Scientist: The surface this binder covers is a patch of strands and adjoining loops on an integron-associated effector binding protein domain-containing protein from the Terrabacteria group.

The target sequence is: MEKTLFTCELVTKEWKVVGMHITAPFPAGFPDAALQIHHEFWAKRNTIKHAVNRNVLLSPFICNEIVATYFACLEVDNLTSVPEGMMGFSIPATRYAQVSCTNKTIEKGYDVLLNWMHQNGYRQKVFKAFQVEVYDIQETAEEESVKLLIPILEGEG

The starting minibinder, 69 residues long, is: MSELRRRIRREMRRYLDEAVERRVERYGEDPEEVYRRLRDIVAEHIALLYAQEPGIDSVDDAIEILDEE

What kind of evidence do we have on its mutants?

Colleague: Every structure and outcome here is predicted, with no measured affinity behind it. Each mutant of the binder is compared with the baseline, the best design so far.

Scientist: Take R13→V with I41→N. R13 in helix 1 has no lasting target contact, while I41 in helix 2 rests against target N64 and E65. What happens?

Colleague: Predicted affinity is far lower, with no reliable binding pose. Lost packing at I41 is the likelier cause, though the mutations are not separated.

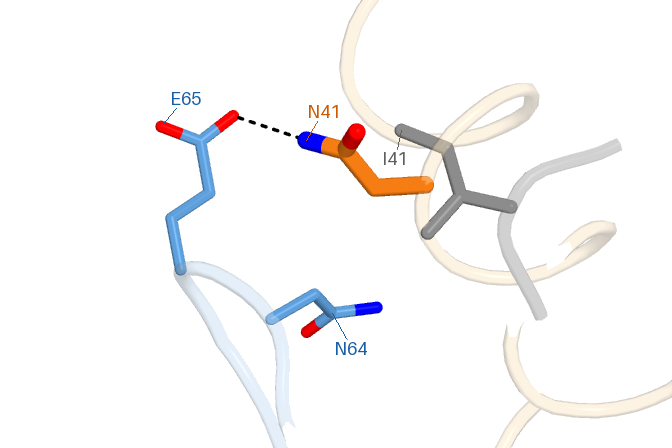
I41→N beside target N64 and E65, with the old side chain gray, the new one orange and target residues blue. These views use one predicted model apiece and draw its polar contacts as dashes; some don't hold up in repeat predictions, and the text doesn't count them.

Scientist: And L38→G with Y50→Q, both in helix 2? L38 lies against target I66, and Y50 grazes target M87.

Colleague: This mutant badly underperforms in silico and cannot be placed confidently. Glycine removes a hydrophobic side chain and may loosen the helix, but either mutation could be responsible.

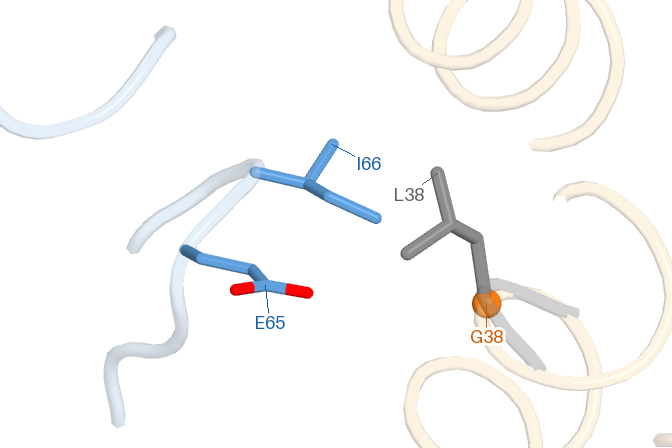
L38→G, laid onto the baseline pose, near target E65 and I66.

Scientist: What about H45→N with Y50→A? H45, in helix 2, touches target I62, V67, A68 and T69 and hydrogen-bonds to N64 and T69.

Colleague: It is far inferior by the score, with no dependable pose. Asparagine may be too short to span histidine's contacts, although losing Y50 could also explain it.

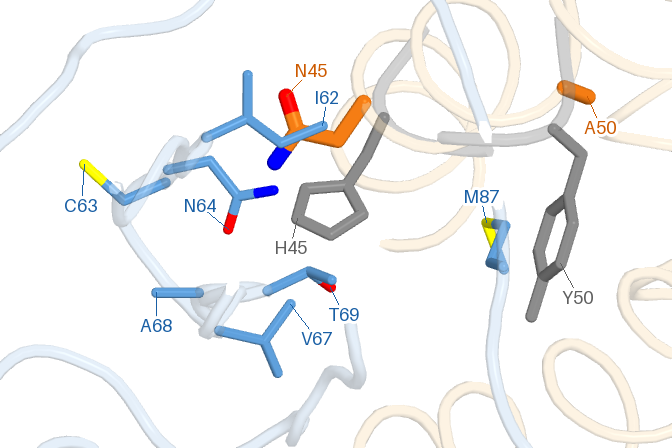
H45→N and Y50→A with target I62, N64, V67, A68, T69 and M87.

Scientist: Suppose the residues by target I66 and M87 change through L38→N and Y50→W?

Colleague: Binding is much less likely, by the model, and the pose is uncertain. Polar asparagine probably suits I66 poorly, and tryptophan may not fit where tyrosine does.

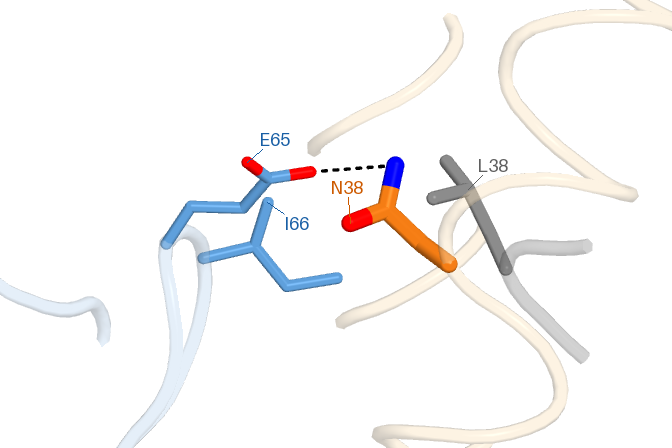
L38→N beside target E65 and I66.

Scientist: What does Y50→T do alone, at that light contact with target M87?

Colleague: The predicted effect is strongly negative, and no convincing pose remains. So faint a contact does not explain this; perhaps the ring also supports the binder's fold.

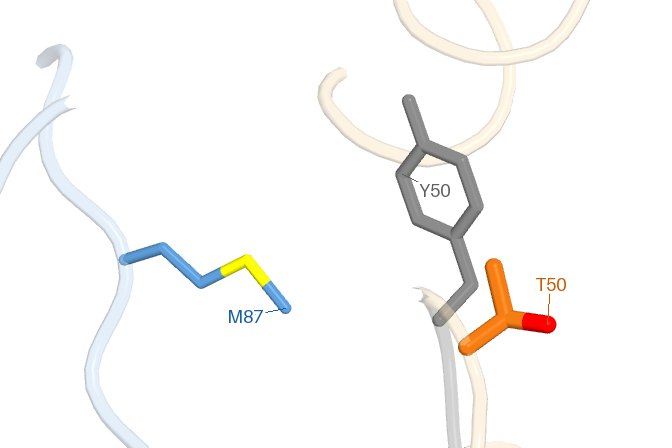
Y50→T beside target M87.

Scientist: Next is R23→E with H45→F. R23 in helix 1 forms a salt bridge with target E65, and H45 bonds to target N64 and T69.

Colleague: Predicted affinity is much lower, without a trustworthy pose. Glutamate may repel E65, and phenylalanine's ring cannot make histidine's hydrogen bonds. Either could matter.

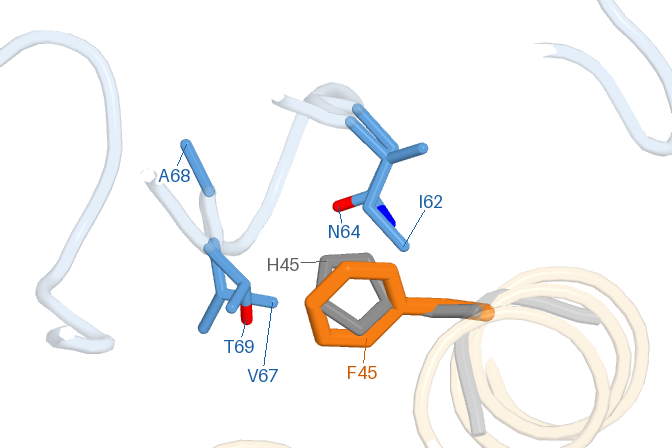
H45→F, laid onto the baseline pose, among target I62, N64, V67, A68 and T69.

Scientist: How about L38→F alone, against target I66?

Colleague: It is far superior by the score and becomes the baseline. F38 still meets I66, though binder R23 loses its salt bridge. The larger hydrophobic face probably covers this loop isoleucine better.

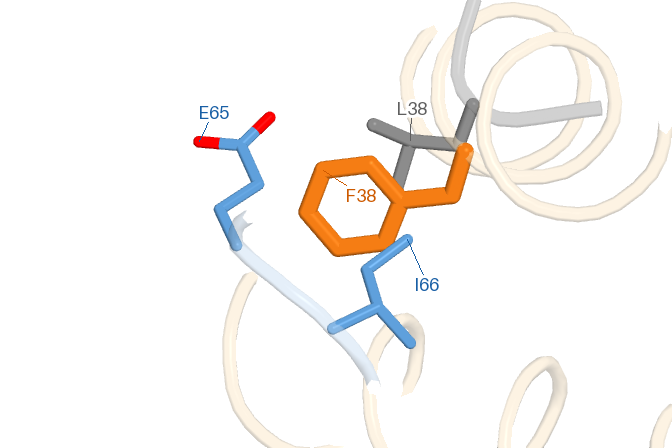
L38→F beside target E65 and I66.

Scientist: And D57→E, at a loop position with no stable target contact?

Colleague: That greatly underperforms the F38 baseline in silico. E57 has no stable contact either, so the interface offers no explanation.

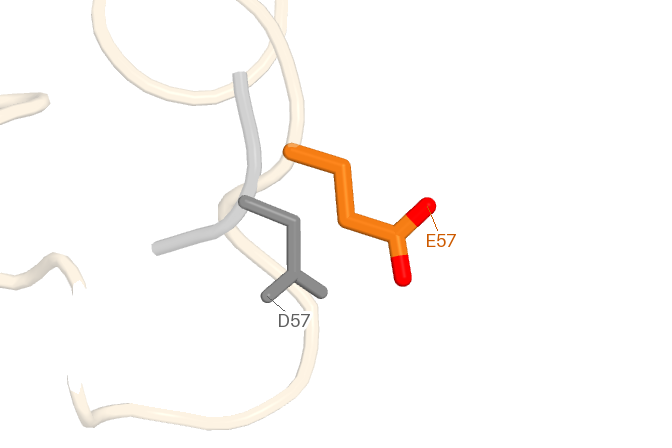
D57→E, with the old binder laid onto the new pose and no target residue close enough to draw.

Scientist: Consider Y15→A with Q52→E. Y15 in helix 1 covers target T23, A24, P25 and V67 and hydrogen-bonds to T23's backbone. Q52, in a loop, leans on target F89.

Colleague: The predicted effect is negative. A15 keeps only A24 and P25, and E52 leaves F89. Binder E18 reaches P25, but other contacts go, including binder R37's salt bridge to target E65. Reduced coverage may be the cost.

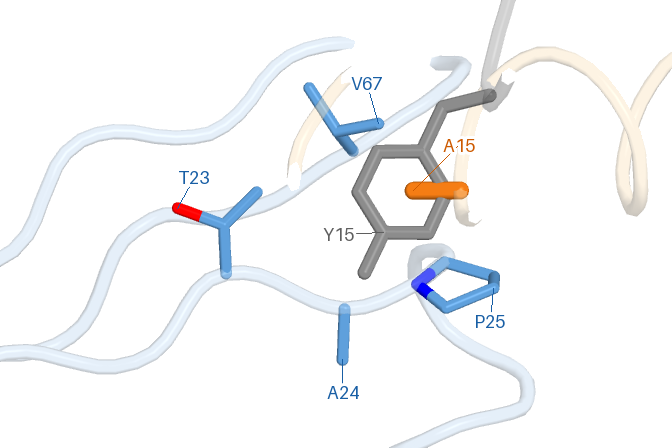
Y15→A with target T23, A24, P25 and V67.

Scientist: What of Y15→P and Q52→G, at those same contacts?

Colleague: Predicted affinity is about unchanged, so the baseline stays. P15 touches target A24, P25 and V67, while G52 loses F89. New hydrogen bonds from binder E11 to target H21 and T23 may offset the losses.

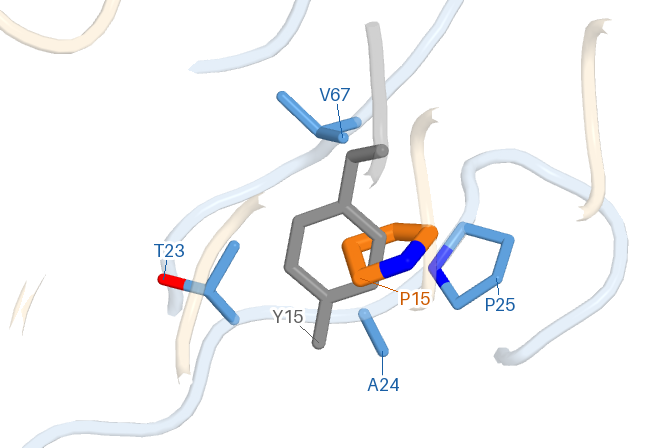
Y15→P with target T23, A24, P25 and V67.

Scientist: And E11→Y with Y50→S? In the baseline, E11 in helix 1 skims target T23, and Y50 sits against target M87.

Colleague: By the model, this mutant is far less likely to bind, and its placement is unclear. Given Y50→T, losing that tyrosine could be enough.

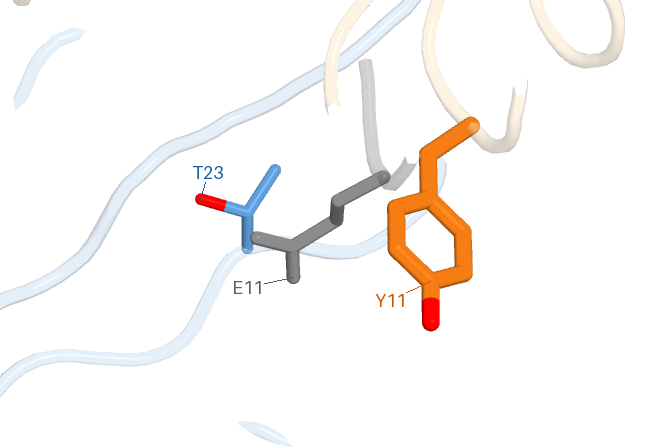
E11→Y beside target T23.

Scientist: What about L49→V with Q52→N? L49 in helix 2 contacts target T69 and F71, and Q52 contacts target F89.

Colleague: The pair outperforms the baseline in silico, and both carry forward. V49 keeps T69, N52 brushes target G88 and F89, and binder Y50 gains a hydrogen bond to target H21. Shorter side chains may let the helix settle differently.

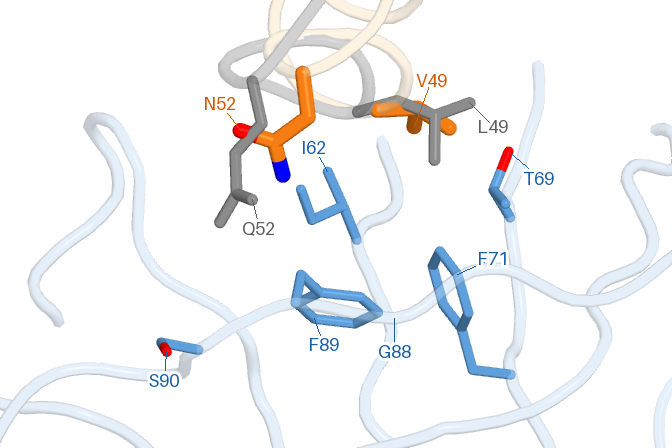
L49→V and Q52→N with target I62, T69, F71, G88, F89 and S90.

Scientist: Then Y15→R with F38→M, where Y15 spans target T23 to P25 plus V67, and F38 covers target I66?

Colleague: It is inferior by the score. R15 retains P25 and V67 but loses the backbone hydrogen bond, and M38 still touches I66. Flexible methionine may cover it less well, though arginine could share the blame.

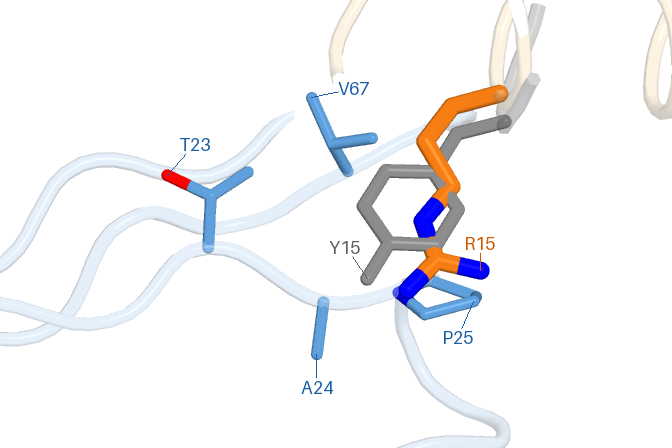
Y15→R with target T23, A24, P25 and V67.

Scientist: And Y15→E, at that same patch, with L48→A? L48 in helix 2 lies against target I62 and K128.

Colleague: Predicted affinity is higher, making this the baseline. E15 touches P25 and V67, and A48 only K128. Binder R7 gains a hydrogen bond to target H21's backbone, and binder V49 reaches I62. Reduced bulk may allow these contacts, but neither mutation earns the credit alone.

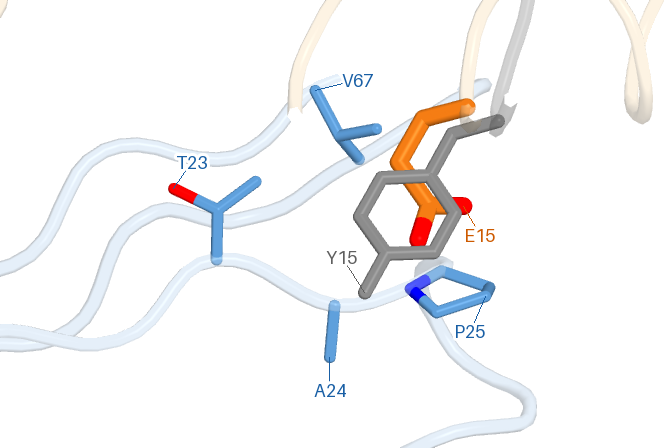
Y15→E with target T23, A24, P25 and V67.

Scientist: How do R7→F and A19→F fare in helix 1? R7 touches and bonds to target H21, and A19 just reaches target I66.

Colleague: Their predicted effect is strongly negative. F7 touches H21 without the bond, and F19 meets I66 while binder I41 loses target E65 and I66. The missing bond or crowding at the loop could be responsible.

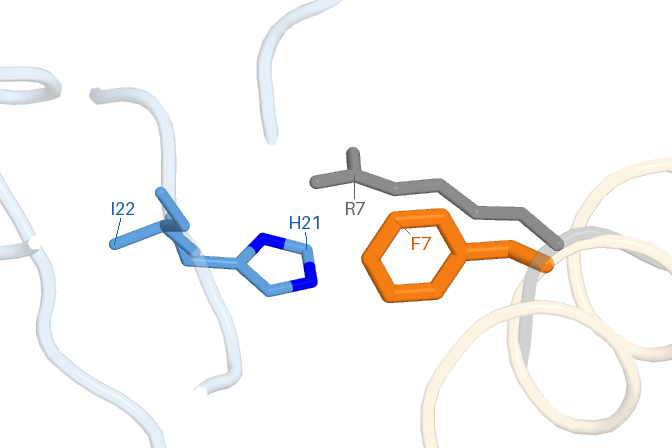
R7→F beside target H21 and I22.

Scientist: What about L4→P with E53→N? L4 in helix 1 grazes target H21, and loop residue E53 rests on target M87.

Colleague: Binding is less likely, by the model. P4 loses its contact and N53 scarcely reaches M87. Proline may disturb the helix, and asparagine may be too short.

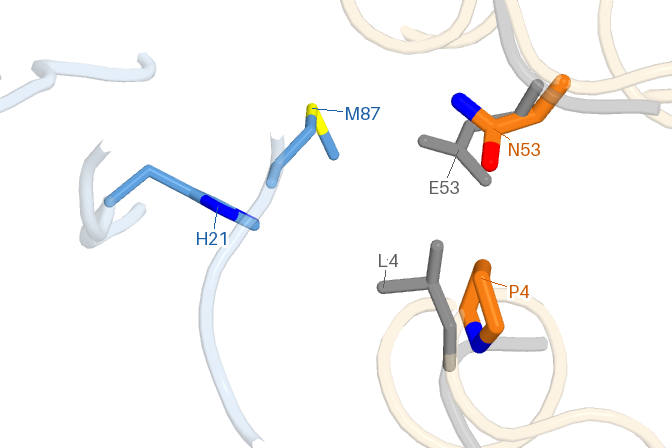
E53→N and L4→P with target H21 and M87.

Scientist: And A48→E, next to target K128?

Colleague: It is about level by the score, so A48 stays. E48 touches K128 and hydrogen-bonds to its backbone, a gain perhaps cancelled by the cost of shedding water.

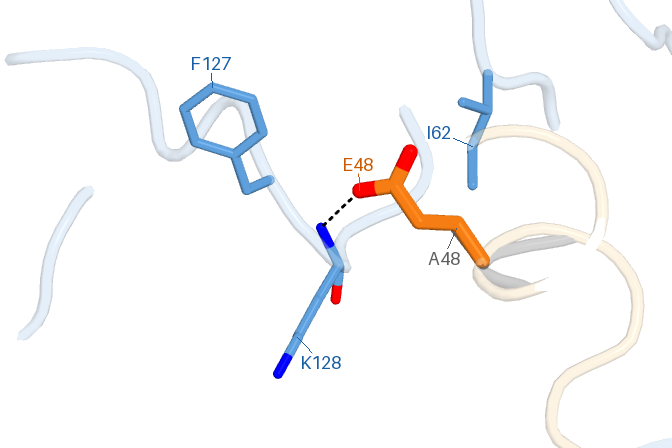
A48→E with target I62, F127 and K128.

Scientist: What does N52→M do, where N52 now rests on target F89?

Colleague: Predicted affinity is far lower. The binder shifts, M52 meets target S90, and despite new contacts from helix 1, binder R7 and H45 lose their hydrogen bonds to target H21 and T69, respectively. Methionine may favor a placement that disrupts the central contacts.

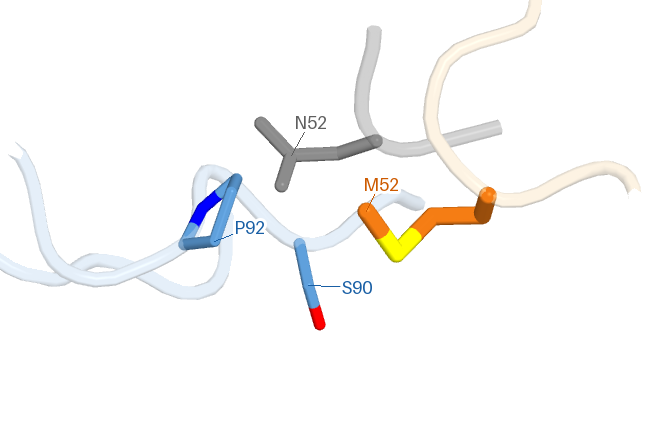
N52→M near target S90 and P92, with the old binder laid onto the new pose.

Scientist: And N52→H, at the same contact with target F89?

Colleague: The predicted effect is roughly neutral, and N52 stays. H52 touches target M87 and F89 while binder E53 loses M87, plausibly an even trade.

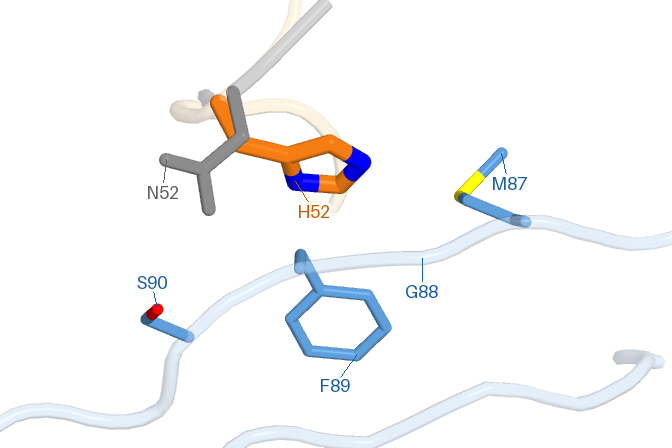
N52→H with target M87, G88, F89 and S90.

Scientist: Which design is best overall?

Colleague: The one carrying Y15→E, L38→F, L48→A, L49→V and Q52→N. It is far superior to the start by the score, with a confidently predicted interface.

Its sequence is: MSELRRRIRREMRRELDEAVERRVERYGEDPEEVYRRFRDIVAEHIAAVYANEPGIDSVDDAIEILDEE

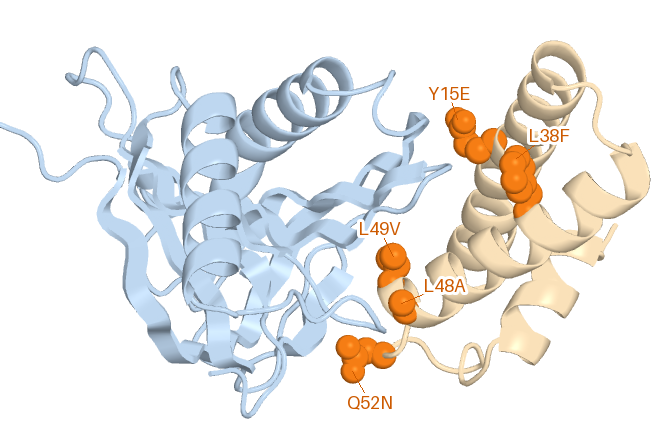
The final complex, with the target pale blue, the binder pale orange and side chains that differ from the start as orange spheres.

Scientist: So what does this target want from a binder?

Colleague: The predictions favor hydrophobic cover for target I66 from binder F38, I41 and V42, with phenylalanine the one gain traced to a single mutation. They favor keeping Y50 by target H21 and M87. They probably also favor H45, bonded to target N64 and T69, and R7, bonded to target H21, though these two change only in paired mutants.

Smaller side chains suit binder positions 48, 49 and 52 in the combinations seen, with glutamate tolerated at 48 and histidine at 52. Position 15 can meet target P25 and V67 without being aromatic. The predictions argue against T50, M52 and E57 in the binder and, less directly, against glycine at 38 or asparagine at 38 or 41, where the target's loop appears to prefer hydrophobic partners.